The target is a bacterial SUF system NifU family Fe-S cluster assembly protein.

Target sequence: MTAGKPAGIPEPQLDDLYQEIIFDHYRSPRNKGPMPDAMVSCQQDNPFCGDEITVELKVADGVVSDLMFDGRGCSISQASASMMTEELQGKPVDEALEFAAHFRGLMQGKDDDGEWDELGDLEALKGVTKFAVRVKCATLAWSTFAEAAGQASHDG

Starting minibinder: PLKEEDYKEVARILGMSERTAMSLFLLFGGLSLDEILEHLDDSKFSPEQKAAVRRFVAGYKEIEARQ

Predicted starting complex, target first:
Amino acid sequence: MTAGKPAGIPEPQLDDLYQEIIFDHYRSPRNKGPMPDAMVSCQQDNPFCGDEITVELKVADGVVSDLMFDGRGCSISQASASMMTEELQGKPVDEALEFAAHFRGLMQGKDDDGEWDELGDLEALKGVTKFAVRVKCATLAWSTFAEAAGQASHDG
Amino acid sequence: PLKEEDYKEVARILGMSERTAMSLFLLFGGLSLDEILEHLDDSKFSPEQKAAVRRFVAGYKEIEARQ
């Protein structure tokens, strides 16, 4: 018949949270560290969980040519920041800002499941939308980037 | 507050899989147990998931009380 695990107390199924991808970015963050020659450096914090994210960047020819983050915080904020740097580096600034606004909207529940399929590793954060307190953690780096890129794009 | 590096010990003590304990620490780490409960009812978790989170919090509080 079916090969199944013996009966026991069911565990919560948090499958929408792709923990292997999140854990990889948390333990092995991409682009984390200082940027001594940054054109812009912005910092935001989330007092609910103690997150503090610094985003530093350079813009060359309208493109996000260099993008780094640093700081401290929960696994969600650190993994999201790591994923952000991989996604946004190399994009035209306007496209990066539009992408960041789109991701923040998804985290806030503005769109349906289908739009997550196109976000690569960021889909791993979809389960965070179920717990509104953590949405700020997942978006902190992205709002910090939007501030930094706004300053860099001009005079800004 | 929940410490993310402790999820394996919590899994062992509470008799849950390390996978589940890791997910709980990834999602709830840095929040106090009271903060988790305060926001749980308004979350989009299923009733089964909410019950499992409450069981987790209760077990963790019991472990802390023994320290």

All structures and changes in binding described here come from computational prediction, not from experiment.

The first design changes binder Thr20 to Val and Leu26 to Tyr, both in helix 2. Predicted affinity is about the same as for the starting binder, which remains the reference. Val20 lacks the hydroxyl that hydrogen-bonds to target Glu11, but still rests against that residue. Tyr26 lies against target Phe23 and Ser75 instead of Gln19 and Ile22, keeping the backbone hydrogen bond to Ser75. Both mutations may be tolerated, or their effects may cancel.

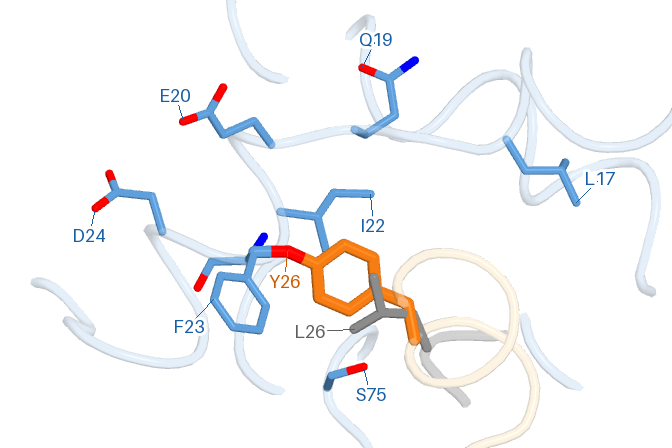
Binder Leu26 to Tyr near target Gln19, Ile22, Phe23 and Ser75, with the old side chain gray, the new one orange and target residues blue. Throughout, dashed lines are the polar contacts of just the one model drawn; the text counts only contacts that most of the models share.

Changing binder Thr20 to Glu and Ser23 to Ile also leaves predicted affinity essentially unchanged, and neither mutation is kept. Glu20 replaces the hydrogen bond to target Glu11 with a close approach of two negative charges. Ile23 touches target Leu14 and Gln19 but cannot make serine's hydrogen bond to the latter. These two polar contacts therefore seem dispensable.

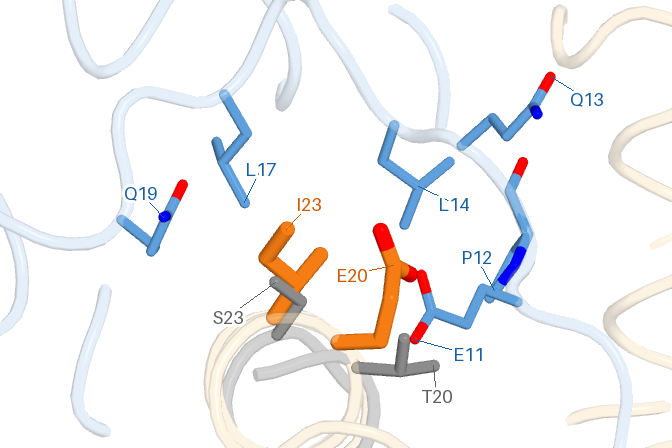
Binder Thr20 to Glu and Ser23 to Ile, with target Glu11, Pro12, Leu14 and Gln19.

Binder Leu27 to Glu, together with Lys44 to Leu, is expected to reduce affinity sharply. In the reference, Leu27 of helix 2 sits against target Leu17 and Val128, and its backbone hydrogen-bonds to Arg134. Loop residue Lys44 lies along target Lys130, their backbones joined by a hydrogen bond. The variant cannot be placed reliably on the target. A charge in a hydrophobic patch is a plausible cause, although Leu44 may contribute.

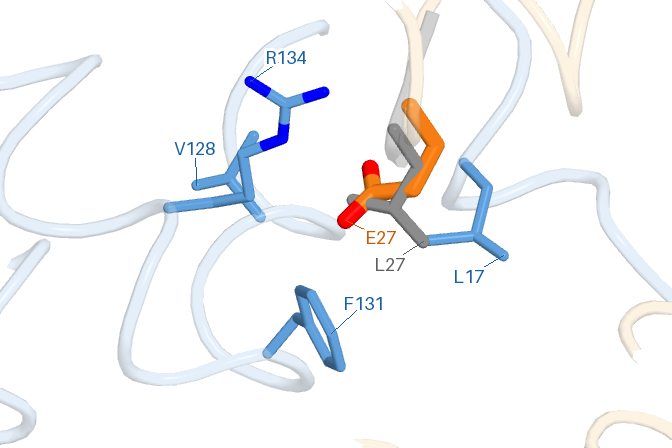
Binder Leu27 to Glu, with target Leu17, Val128, Phe131 and Arg134.

For binder Leu27 to Thr alone, the predicted effect is negative. The bound arrangement is again uncertain, so no new contacts can be described. Threonine is shorter and more polar than leucine and probably cannot fill the space beside target Leu17 and Val128. Both replacements are consistent with a need for a sizeable hydrophobic side chain here.

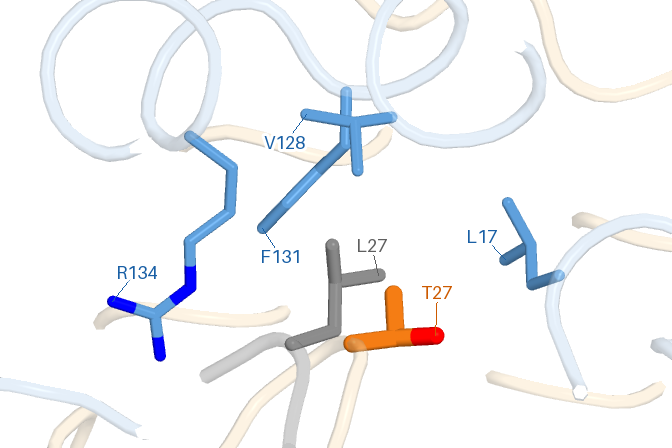
Binder Leu27 to Thr, with target Leu17, Val128, Phe131 and Arg134.

In binder helix 4, Gln49 to Glu is expected to enhance affinity. Glutamate keeps the hydrogen bond to the backbone of target Gln13, and adds contact with Pro12 and a salt bridge to Lys130. Gaining a complementary charge with little change in shape apparently outweighs losses elsewhere, including the backbone hydrogen bond from binder Leu26 to target Ser75. This design becomes the reference.

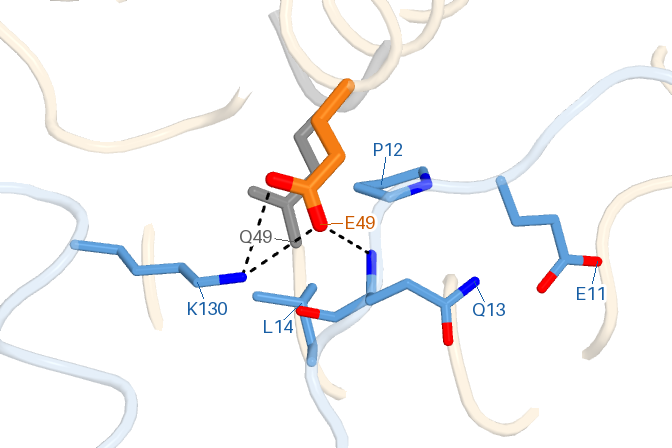
Binder Gln49 to Glu, with target Pro12, Gln13 and Lys130.

The next design changes binder Ile13 to Arg in helix 1 and Leu33 to Ala in helix 3, and its predicted affinity is higher. Neither position has a lasting contact with the target before or after, so the contacts do not explain the gain. An effect on the binder's own fold is possible, but cannot be assigned to either mutation. Both join Glu49 in the reference.

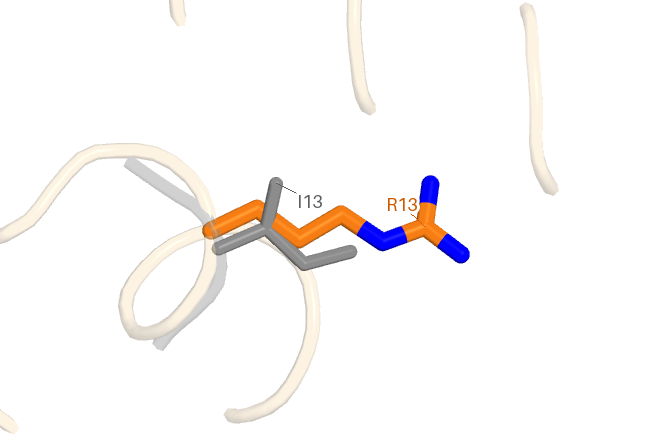
Binder Ile13 to Arg, with no target residue near enough to show.

Binder Ser43 to Glu, in the loop before helix 4, is expected to hurt considerably. Serine only grazes target Lys130 and Phe131, yet with glutamate there is no dependable model of the complex. Such slight contacts do not account for so large a loss. The loop may need a small residue to keep binder Lys44 and Phe45 seated on the target.

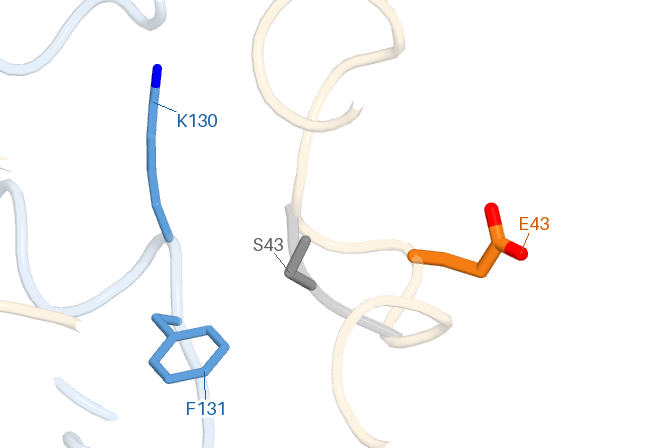
Binder Ser43 to Glu, overlaid on the reference pose beside target Lys130 and Phe131.

With binder Met16 to Arg and Glu49 to Asp, predicted affinity is lower. Arg16, in the loop before helix 2, retains methionine's contact with target Glu11 and also reaches Ile9. Asp49 still hydrogen-bonds to the backbone of target Gln13 but loses the salt bridge to Lys130. Aspartate is one methylene shorter, which suggests that reach matters as well as charge, though Arg16 may share responsibility.

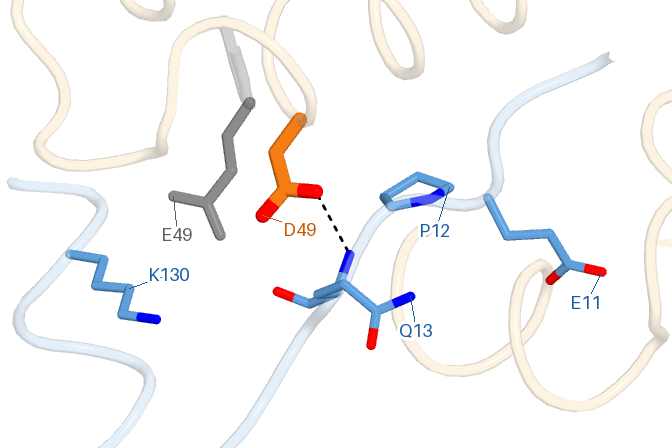
Binder Glu49 to Asp, with target Pro12, Gln13 and Lys130.

The predicted effect of binder Ser43 to Trp is strongly negative. A large ring in place of the serine that brushes target Lys130 and Phe131 leaves the binding mode unresolved. Tryptophan and glutamate differ greatly in chemistry but are both larger than serine, so limited room or a disturbed loop shape is a likelier common cause than charge.

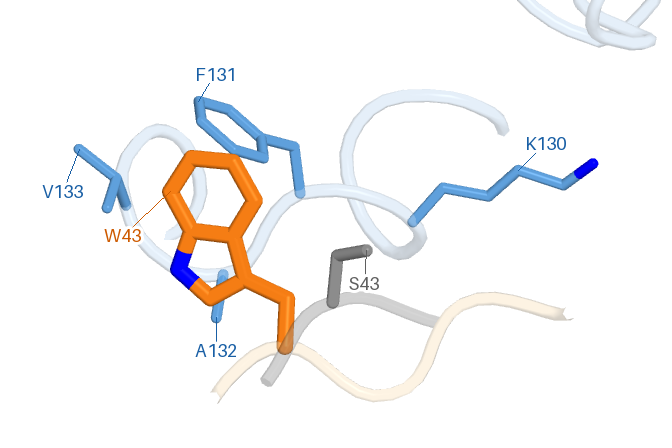
Binder Ser43 to Trp, overlaid on the reference pose beside target Lys130, Phe131, Ala132 and Val133.

Mutating binder Ser17 to Glu and Phe45 to Glu, both in loops, is expected to reduce affinity greatly. In the reference, the Ser17 backbone hydrogen-bonds to target Glu11, while the Phe45 ring spans two target segments, touching Pro12 and Leu14 in one and Lys130 and Phe131 in the other. No trustworthy placement emerges for the variant. Losing that aromatic bridge could be costly, as could putting an acid beside target Glu11.

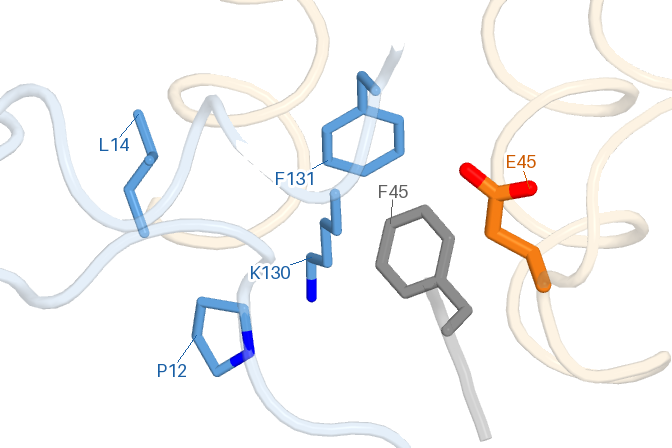
Binder Phe45 to Glu, with target Pro12, Leu14, Lys130 and Phe131.

Binder Met16 to His, paired with Leu24 to Ile, is expected to hurt. His16 keeps the contact with target Glu11 and adds Pro12, while Ile24 touches target Leu14 just as leucine does. The contacts offer no clear explanation. Isoleucine's branching near the backbone may suit helix 2 less well, or methionine may be preferable at position 16, since both designs replacing it lose ground.

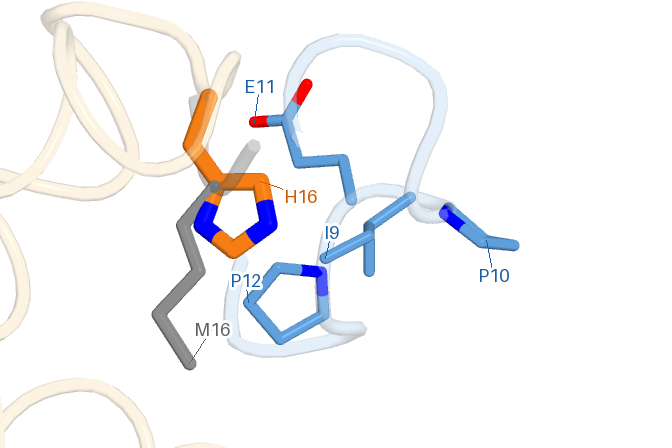
Binder Met16 to His, with target Ile9, Pro10, Glu11 and Pro12.

Changing binder Thr20 to Arg lowers predicted affinity. Arginine stays against target Pro12 but loses the hydrogen bond to Glu11 and, despite its opposite charge, forms no salt bridge there. The Val20 and Glu20 designs lack that hydrogen bond without a net penalty, so the difficulty may lie in accommodating such a long side chain.

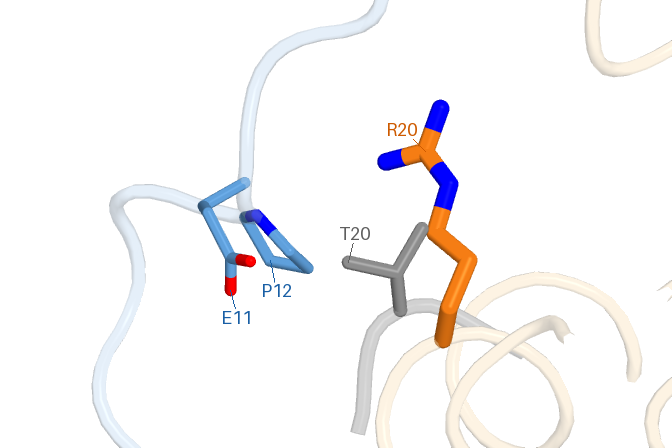
Binder Thr20 to Arg, with target Glu11 and Pro12.

For binder Leu26 to Glu, the predicted effect is negative. Leucine rests on Gln19, Ile22 and Phe23 of a target helix. Glutamate keeps the latter two contacts, adds Tyr18 and hydrogen-bonds to the Gln19 backbone. These gains probably do not repay the cost of stripping water from a carboxylate on a largely nonpolar surface, a cost the earlier, uncharged tyrosine would avoid.

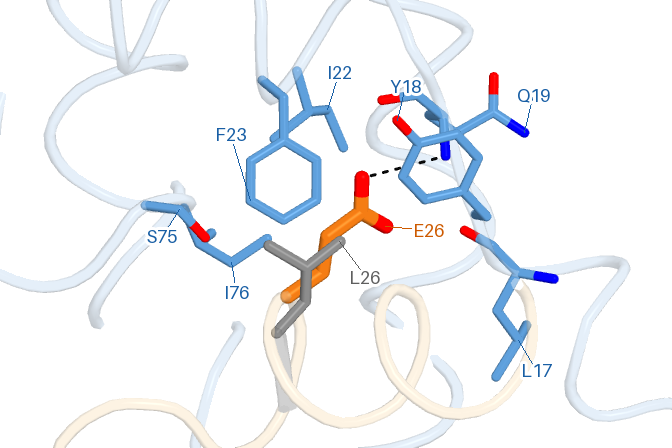
Binder Leu26 to Glu, with target Tyr18, Gln19, Ile22 and Phe23.

Binder Gly29 to Asp, combined with Val57 to Ala, is expected to help. Asp29, in the loop after helix 2, preserves glycine's backbone hydrogen bond to target Arg134, while position 57 in helix 4 has no persistent target contact in either form. Binder Phe25 also comes into contact with target Phe23. An acid near Arg134 may be electrostatically favorable, but no salt bridge appears and neither mutation is tested alone. Both enter the reference.

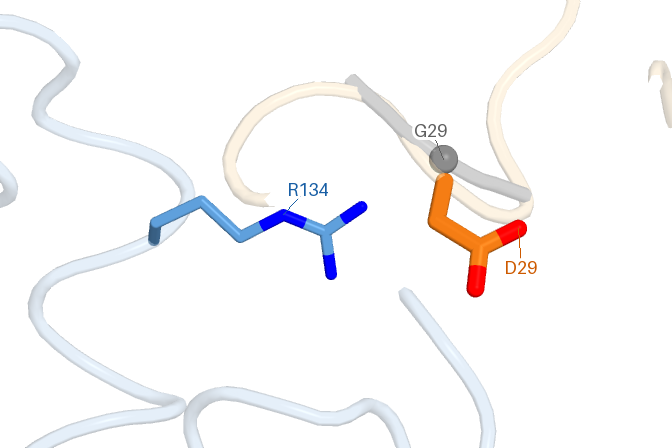
Binder Gly29 to Asp, with target Arg134.

With binder Ser17 to Arg and Leu31 to Glu, predicted affinity is much lower. Both loop residues gain salt bridges, Arg17 with target Glu11 and Glu31 with target Arg134. However, position 31 gives up its contacts with target Phe48 and Phe131, and binder Arg19 loses its contact with target Gln19 and its salt bridge to Glu20. The new ion pairs seem a poor exchange for these interactions, although the two mutations' effects cannot be separated.

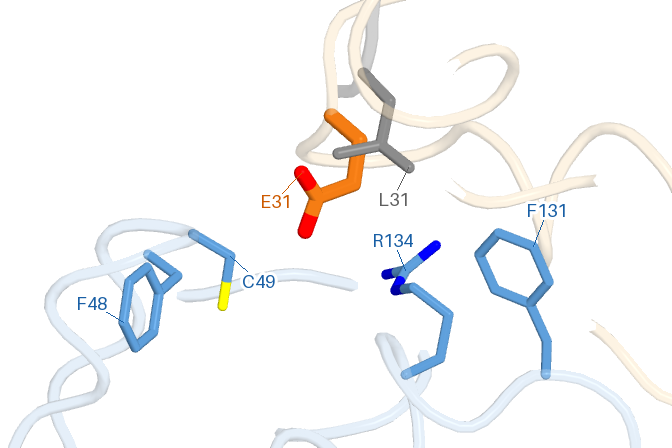
Binder Leu31 to Glu, with target Phe48, Cys49, Phe131 and Arg134.

Binder Ile63 to Val makes no appreciable difference to predicted affinity. Neither side chain engages the target from this site in helix 4, so trimming one carbon presumably matters little. The reference keeps isoleucine.

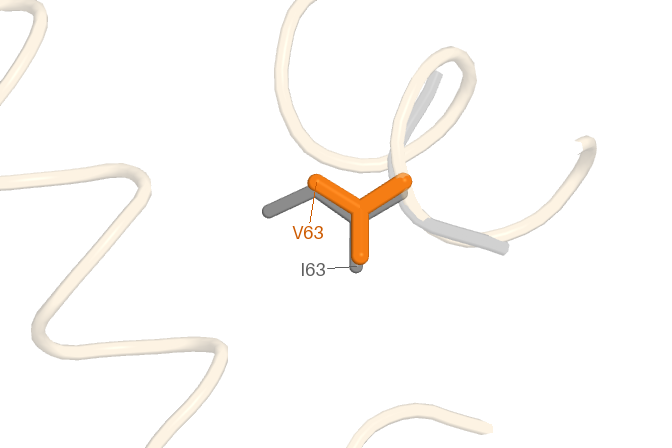
Binder Ile63 to Val, with no target residue near enough to show.

The best design carries Ile13 to Arg, Gly29 to Asp, Leu33 to Ala, Gln49 to Glu and Val57 to Ala. Its interface is modelled with confidence, and its predicted affinity is much higher than that of the starting binder.

Final sequence: PLKEEDYKEVARRLGMSERTAMSLFLLFDGLSADEILEHLDDSKFSPEEKAAVRRFAAGYKEIEARQ

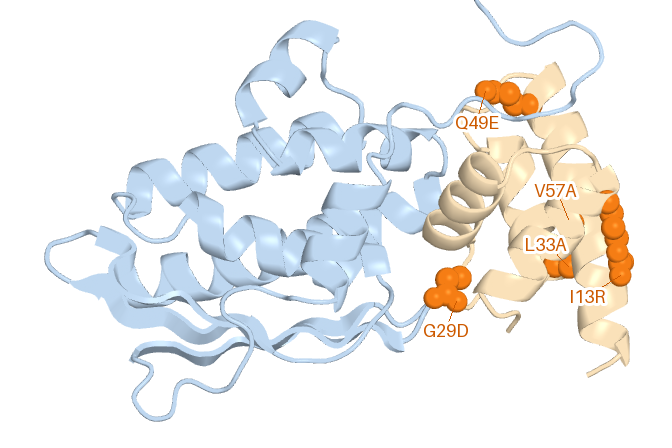
The whole final complex, with the target pale blue, the binder pale orange and side chains that differ from the start as orange spheres.

Against this target, the predictions favor a binder with a hydrophobic center: Leu26 against target Ile22 and Phe23, and Leu27 against target Leu14, Leu17 and Phe131. Paired mutations also point, less directly, to a nonpolar residue at binder position 31 for target Phe48 and Phe131, and to keeping the Phe45 ring between target Leu14 and Phe131.

Around that center, they favor glutamate at binder position 49, long enough to reach target Lys130, and a small residue at 43. Binder positions 27 and 29 offer backbone hydrogen bonds to target Arg134, and position 44 does so to Lys130. Binder Arg13 with Ala33, and Asp29 with Ala57, are supported only as pairs. The changes to avoid are charged or polar residues in the hydrophobic center, larger side chains at 43, arginine at 20, and salt bridges gained at the expense of nonpolar packing.